# Designing a minibinder for a strand edge and an acidic helix

How does a small protein grip a surface that is partly bare backbone, partly hydrophobic and studded with charge? That is the problem posed by our target, a DUF6894 domain-containing protein from Methylobacterium. The site offers a strand edge beside a helix rich in acidic residues, and polar groups that give up water there need new partners.

Here is the target: MARYFFDVHEAHSSIIDHEGVDCAEVSAVSEEALRALCEIAIDNPRKYLDQKLRIIVRDPGDEVVVTASLGLSLAWHAEDADARAA

And here is the starting minibinder: MELTRNLEINGIEVEITQDEDNNTLRVIIYDEKKKIHKERIEKLKDLKEKAPEIEIEYLPGGYIDVIFIYDPEKVSASRFLYAVLGRLLEVFN

Predicted structure:
């Protein structure tokens, strides 16, 4: 069991975790990071079309052990024969 | 059950206390240098769909005390925490 610190970064803002969370193993850390990315993005998905959301997990020695990121893409597929002439 | 988290957002200390038994999430922002515009803090009220009660108190010293009482039928405690964190990223931007 070790304490891990979950920092959140996006284009112009960051959250630095000074408290940390006790985790039994590294696989639980990566699952929590992925969950956190999805939970933050679901409330404002269009924001992450233009920027990435990143979580960087640090161990007690201040070493990065996991980096996870989330970005979304959306493409309209127009039925427009003129598209090839433009 | 009550959990407390100590965070730093864009260099500003933030303390979040979550009381799941009372569907309450409290955010204390230590904006001592008054870097955050009140208009940005007030946008936290956009969470009213999930939290019918949102109280914001501007205290001496640049402290901002925000209390959310969220609707557990609309959002879990965990999901509400992450919704607030996402909004805080914008507030401090």
């Amino acid at each position: 069991m070790a304490r891990y610190f979950f920092d959140v970064h996006e284009a112009h803002s960051s959250i630095i975790d000074h408290e940390g969370v006790d985790c039994a193993e590294v696989s639980a850390v990566s699952e929590e990071a992925l969950r956190a990315l999805c939970e933050i993005a679901i409330d404002n998905p269009r924001k992450y079309l233009d920027q990435k959301l990143r979580i960087i997990v640090r161990d007690p020695g201040d070493e990065v052990v996991v980096t996870a990121s989330l970005g979304l893409s959306l493409a309209w597929h127009a039925e427009d024969a003129d598209a090839r002439a433009a | 059950m009550e959990l407390t988290r100590n965070l730093e957002i864009n260099g500003i200390e933030v303390e979040i206390t979550q009381d799941e038994d009372n569907n309450t999430l409290r955010v204390i922002i230590y904006d001592e240098k008054k870097k955050i515009h009140k208009e940005r803090i007030e946008k936290l009220k956009d969470l009213k769909e999930k939290a019918p009660e949102i109280e914001i108190e501007y205290l001496p010293g640049g402290y901002i005390d925000v209390i959310f009482i969220y609707d557990p039928e609309k959002v879990s405690a965990s999901r509400f925490l992450y919704a607030v964190l996402g909004r805080l990223l914008e507030v401090f931007n």

Every structure and outcome we will see is a computed prediction, untested by experiment.

At the start, the binder's first strand pairs with the target's edge around Ile16, while its second helix lies against the target's helix and reaches across to Ile15. Each mutant is made from the best design so far and compared with it.

## K50A

We begin with the binder's Lys50, which forms a salt bridge from the first helix to the target's Asp43. After K50A, the binder is predicted to hold on about as tightly as before. Alanine makes no lasting contact, so the bridge seems dispensable, perhaps because water competes for both charges. We keep the starting design.

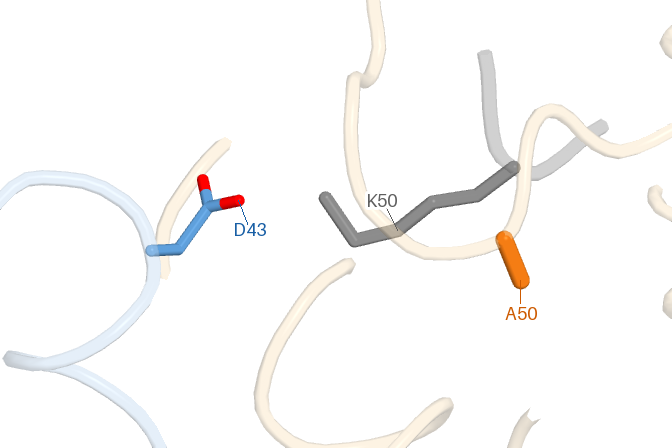
K50A beside the target's Asp43, with the old side chain in gray, the new one in orange and the target in blue. The close-ups each come from a single predicted structure, whose polar contacts are dashed; the text counts only contacts that most of the models share.

## N93Y

The binder's last residue, Asn93, only grazes the target's His12 and Ser13. Built into the design, N93Y preserves predicted binding. Tyrosine just brushes the same residues, apparently finding nowhere to bury its ring, and is not carried forward.

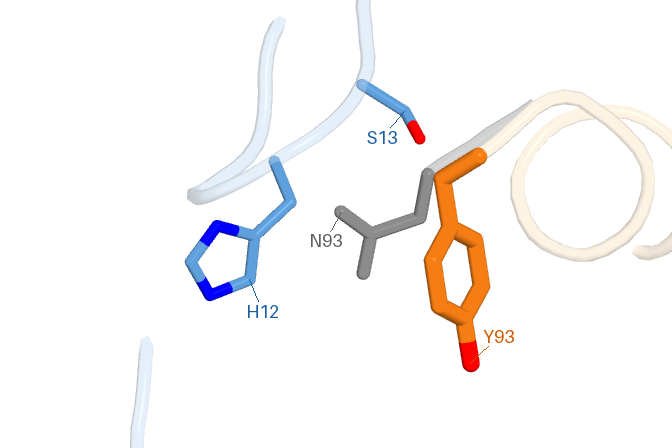
N93Y near the target's His12 and Ser13.

## E8L

In the binder's first strand, Glu8 pairs its backbone with the target's Ile16, and both touches and hydrogen-bonds to His18. With E8L, predicted binding moves downward. Leucine keeps the backbone pairing and rests against both residues, but loses the bond to His18, which hydrophobic contact probably cannot replace.

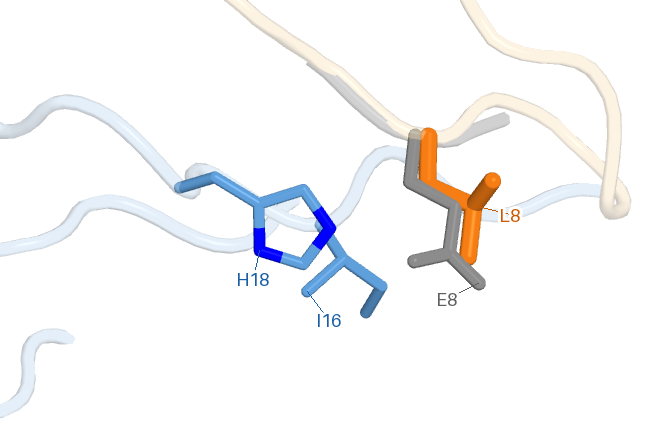
E8L with the target's Ile16 and His18.

## I9L/L89R

Both binder residues lean on the target's Ile15, Ile9 from the strand and Leu89 from the second helix. Leu89 also contacts the target's Glu10, Ser13 and Ser14. If the binder takes on I9L/L89R, its engagement is expected to be severely impaired. No reliable bound arrangement emerges. Burying arginine's charge is a plausible cause, but we cannot separate the two substitutions.

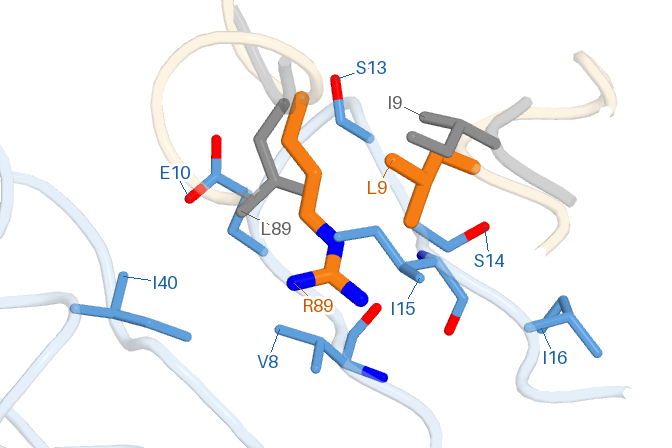
I9L/L89R laid onto the earlier design's pose, with target residues including Glu10, Ser13 and Ile15.

## L7M/L89D

This mutant changes Leu89 again, along with the binder's strand residue Leu7, which rests on the target's Ile15 and Asp17. The modelled interface after L7M/L89D is far less stable. The binder cannot be placed with confidence. A charge beside Ile15 may again be the trouble, though methionine could contribute.

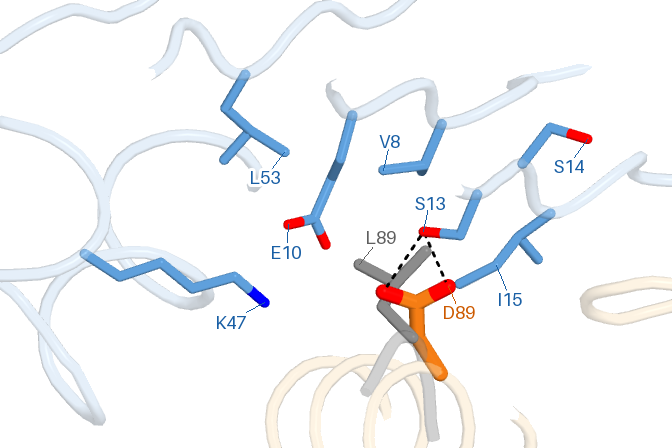
L89D among target residues including Glu10, Ile15 and Lys47.

## E90F

Glu90, in the binder's second helix, hydrogen-bonds to the target's Asn44 and forms a salt bridge with Lys47. After E90F, the binder is predicted to hold on more loosely. Phenylalanine finds no steady partner, which suggests that this polar corner needs a side chain able to answer its charge and hydrogen bond donors.

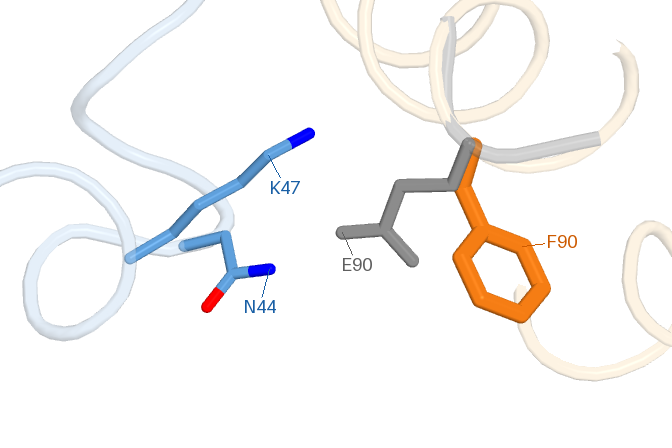
E90F with the target's Asn44 and Lys47.

## R5A/E8T

Back on the binder's strand, Arg5 skims the target's Glu19 and Val21, while Glu8 holds Ile16 and His18. Engineered into the best design so far, R5A/E8T greatly loosens predicted binding. There is no trustworthy complex to inspect. Threonine may be too short to reach His18, and losing arginine may weaken attraction to an acidic surface.

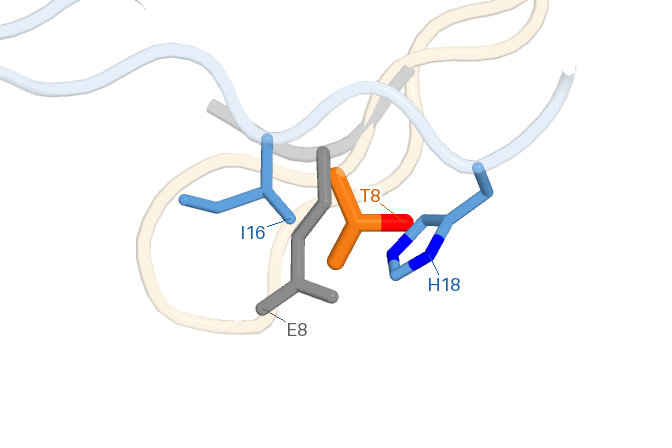
E8T laid onto the earlier design's pose, beside the target's Ile16 and His18.

## S78D

Ser78, in the binder's second helix, has no steady target contact in this design. With S78D, predicted binding stays about level. Aspartate finds no partner either, and the binder's Tyr82 slips away from the target's Ile40 at little apparent cost. We still keep the starting design.

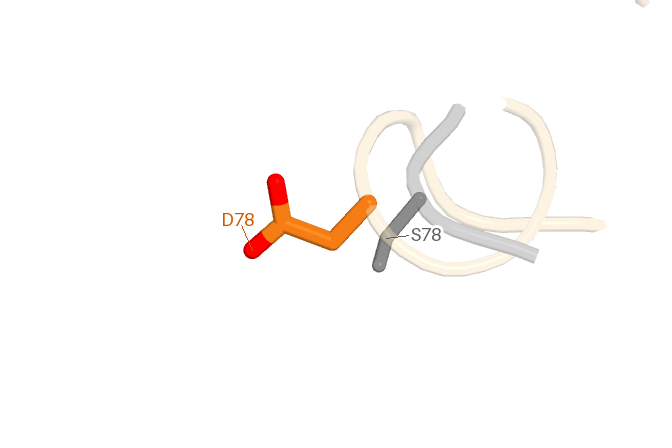
S78D, with no target residue close enough to be drawn.

## T4I

Thr4, early in the binder's first strand, scarcely reaches the target's Glu19. If the binder takes on T4I, its engagement is expected to be enhanced. Isoleucine is just as peripheral, although the binder's Asn10 gains a hydrogen bond to the backbone of the target's His12. The local contacts do not explain the gain; perhaps isoleucine steadies the strand. We carry T4I forward.

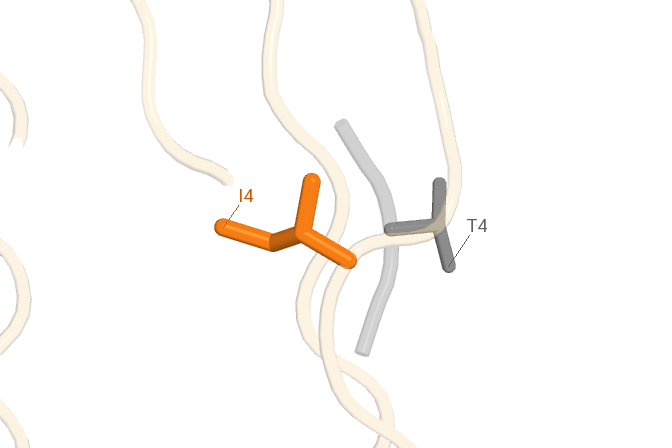
T4I, with no target residue near enough to appear.

## L7H

Now the binder's Leu7, lying against the target's Ile15 and Asp17, changes alone. The modelled interface after L7H is much less stable. Histidine touches the same residues, but the new Asn10 bond disappears, as does a salt bridge from the binder's Arg79 to the target's Glu39. A polar ring probably suits Ile15 poorly and shifts how the binder sits.

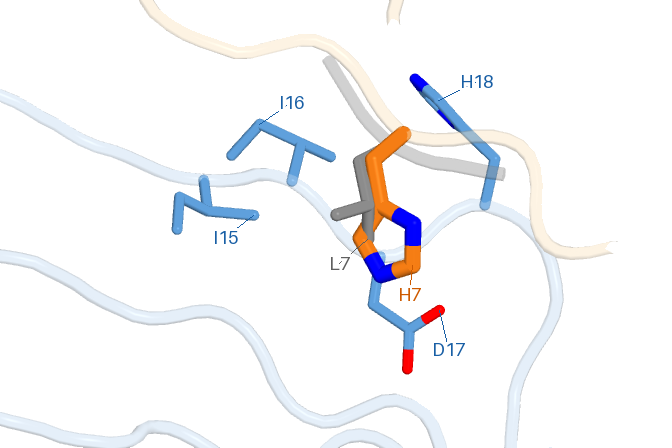
L7H with the target's Ile15, Ile16, Asp17 and His18.

## Y82H

Tyr82, on the binder's second helix, lies against the target's Ala36 and Glu39 and hydrogen-bonds to Glu32. After Y82H, the binder is predicted to hold on more tightly. Histidine keeps the packing and bonds to Glu39 instead. The shorter side chain may fit better because it can bond to the very residue it rests on. Y82H joins T4I.

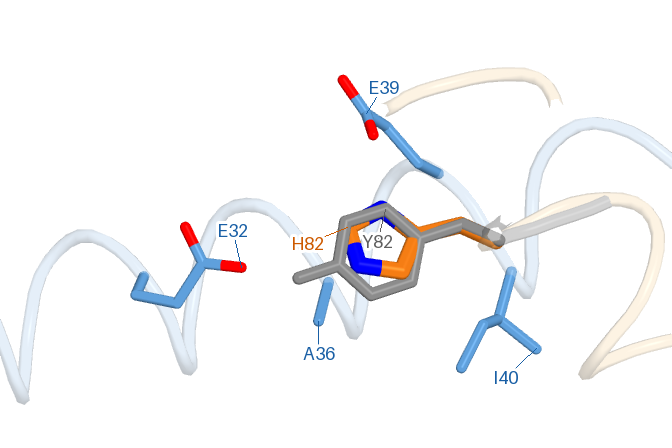
Y82H facing the target's Glu32, Ala36, Glu39 and Ile40.

## I9W

The binder's Ile9 sits against the target's Ile15. Introducing I9W sharply loosens predicted binding. Tryptophan gives up that packing for a hydrogen bond to the target's Ser13, while the binder's Asn10 loses its hold on Ser13 and its backbone pairing with Ser14. The bulky ring seems to pry this end of the strand pair apart.

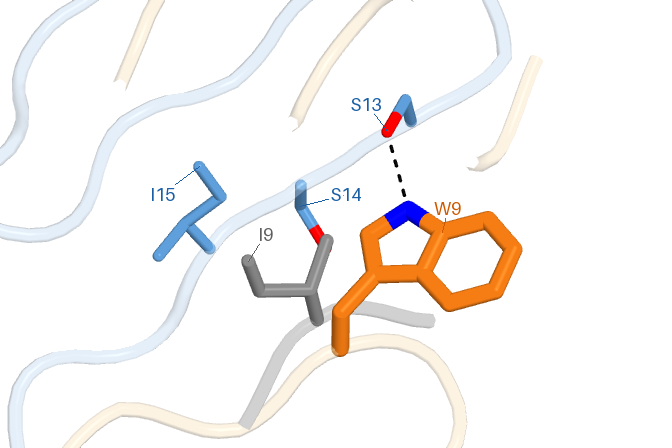
I9W with the target's Ser13, Ser14 and Ile15.

## I9V/F92A

Here Ile9 changes alongside the binder's Phe92, a second-helix residue with no lasting target contact. With I9V/F92A, predicted binding moves upward. Valine still meets the target's Ile15, and alanine stays out of contact, so the contacts offer no clear explanation. Either trimming might help the binder settle. We carry both forward.

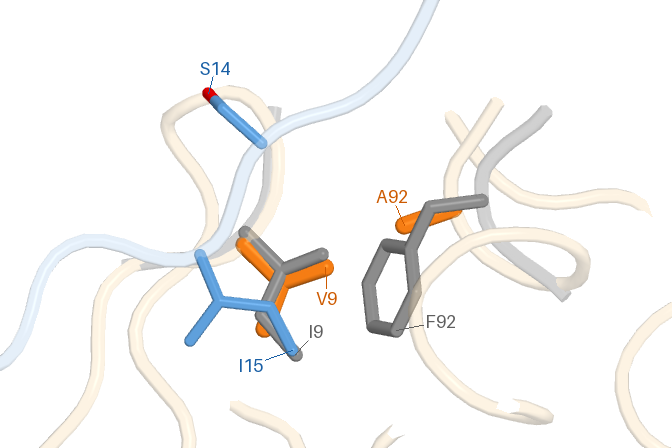
I9V/F92A with the target's Ser14 and Ile15.

## S78T/H82Y

By now the binder's Ser78 and His82 both hydrogen-bond to the target's Glu39, and His82 nestles against Ala36, Glu39 and Ile40. If the binder takes on S78T/H82Y, its engagement is expected to suffer badly. Threonine makes no steady contact and tyrosine returns to Glu32, so both bonds to Glu39 vanish, although the binder's Arg79 regains its bridge there. The binder's Glu90 also approaches the target's like-charged Glu10. Undoing Y82H probably accounts for part of the loss, but threonine's share is unknown.

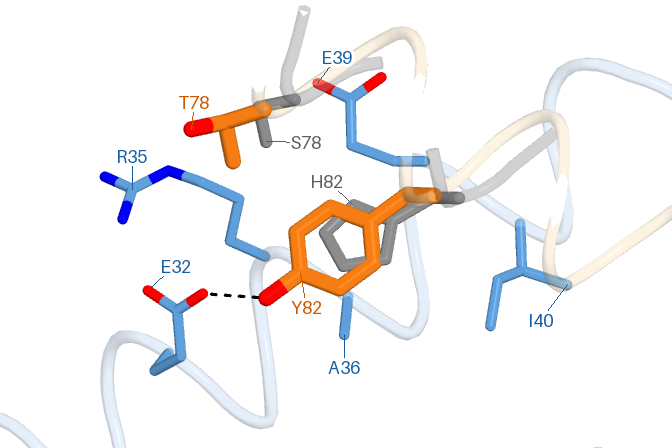
S78T/H82Y with target residues including Glu32, Ala36 and Glu39.

## R5Y/N10T

The binder's Arg5 lightly brushes the target's Glu19 and Val21, whereas its loop residue Asn10 hydrogen-bonds to Ser13 and the backbone of Ser14. Engineered into the best design so far, R5Y/N10T greatly weakens predicted binding. No dependable placement is found. Losing asparagine's amide is the likelier cause, though neither substitution is tested alone.

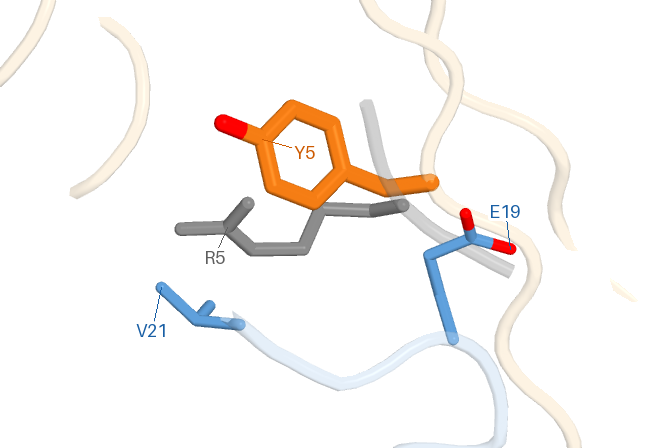
R5Y laid onto the earlier design's pose, near the target's Glu19 and Val21.

## R79Y

Arg79, on the binder's second helix, rests against the target's Glu39. After R79Y, the predicted grip is about as tight as before. Tyrosine touches the target's Glu39 and Ile42, but the binder's Glu90 loses its bond to Asn44 and nears Glu10. These effects may cancel, and we keep arginine.

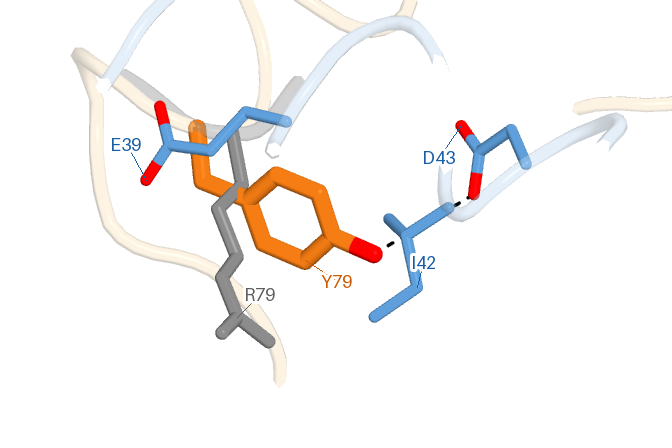
R79Y with the target's Glu39, Ile42 and Asp43.

## L7F

We return to the binder's Leu7, against the target's Ile15 and Asp17. The modelled interface after L7F is less stable. Phenylalanine keeps both contacts, but its neighbours rearrange: the binder's Arg5 bridges to Asp17, and Asn6 trades packing against the target's His18 and Glu19 for a hydrogen bond to Glu19. Taken with L7H, this suggests that rings fit poorly here, especially polar ones.

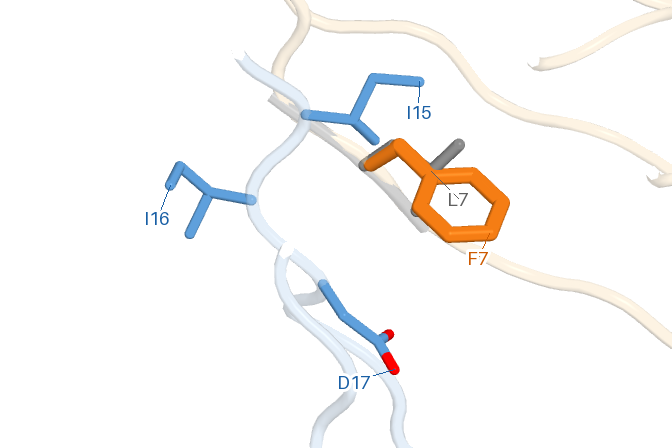
L7F with the target's Ile15, Ile16 and Asp17.

## T4I/I9V/Y82H/F92A

The best design overall combines these substitutions. Its interface is confidently modelled, and its predicted binding is far better than that of the starting design.

Here is its sequence: MELIRNLEVNGIEVEITQDEDNNTLRVIIYDEKKKIHKERIEKLKDLKEKAPEIEIEYLPGGYIDVIFIYDPEKVSASRFLHAVLGRLLEVAN

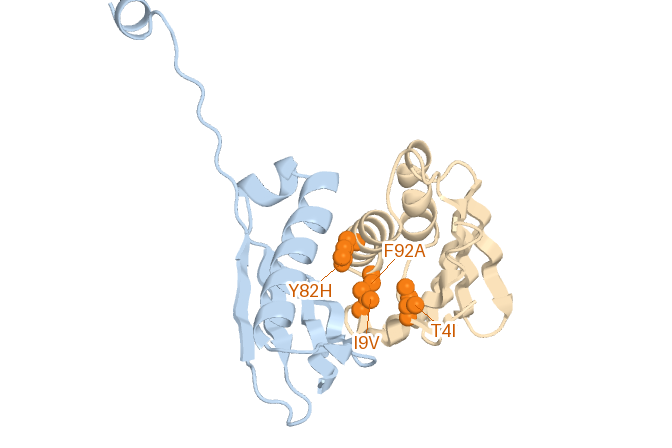
The final complex, with the target in pale blue, the binder in pale orange and the side chains that differ from the start as orange spheres.

So what does this target want? The predictions favor a binder strand that pairs with the target's edge through positions 6, 8 and 10, with Glu8 bonding to the target's His18 and Asn10 to its Ser13 and Ser14. Around the target's Ile15 they favor modest aliphatic side chains, here the binder's Leu7, Val9, Leu85 and Leu89.

Along the target's helix, they favor well-matched polar partners: the binder's His82, perhaps helped by Ser78, for Glu39, and its Glu90 for Asn44 and Lys47. Binder positions 50, 79 and 93 look more forgiving, and isoleucine is preferred to threonine at the peripheral position 4. They argue against rings at binder positions 7 and 9, hydrophobic replacements at 8 and 90, and probably charge at 89, although that last lesson rests on double mutants alone.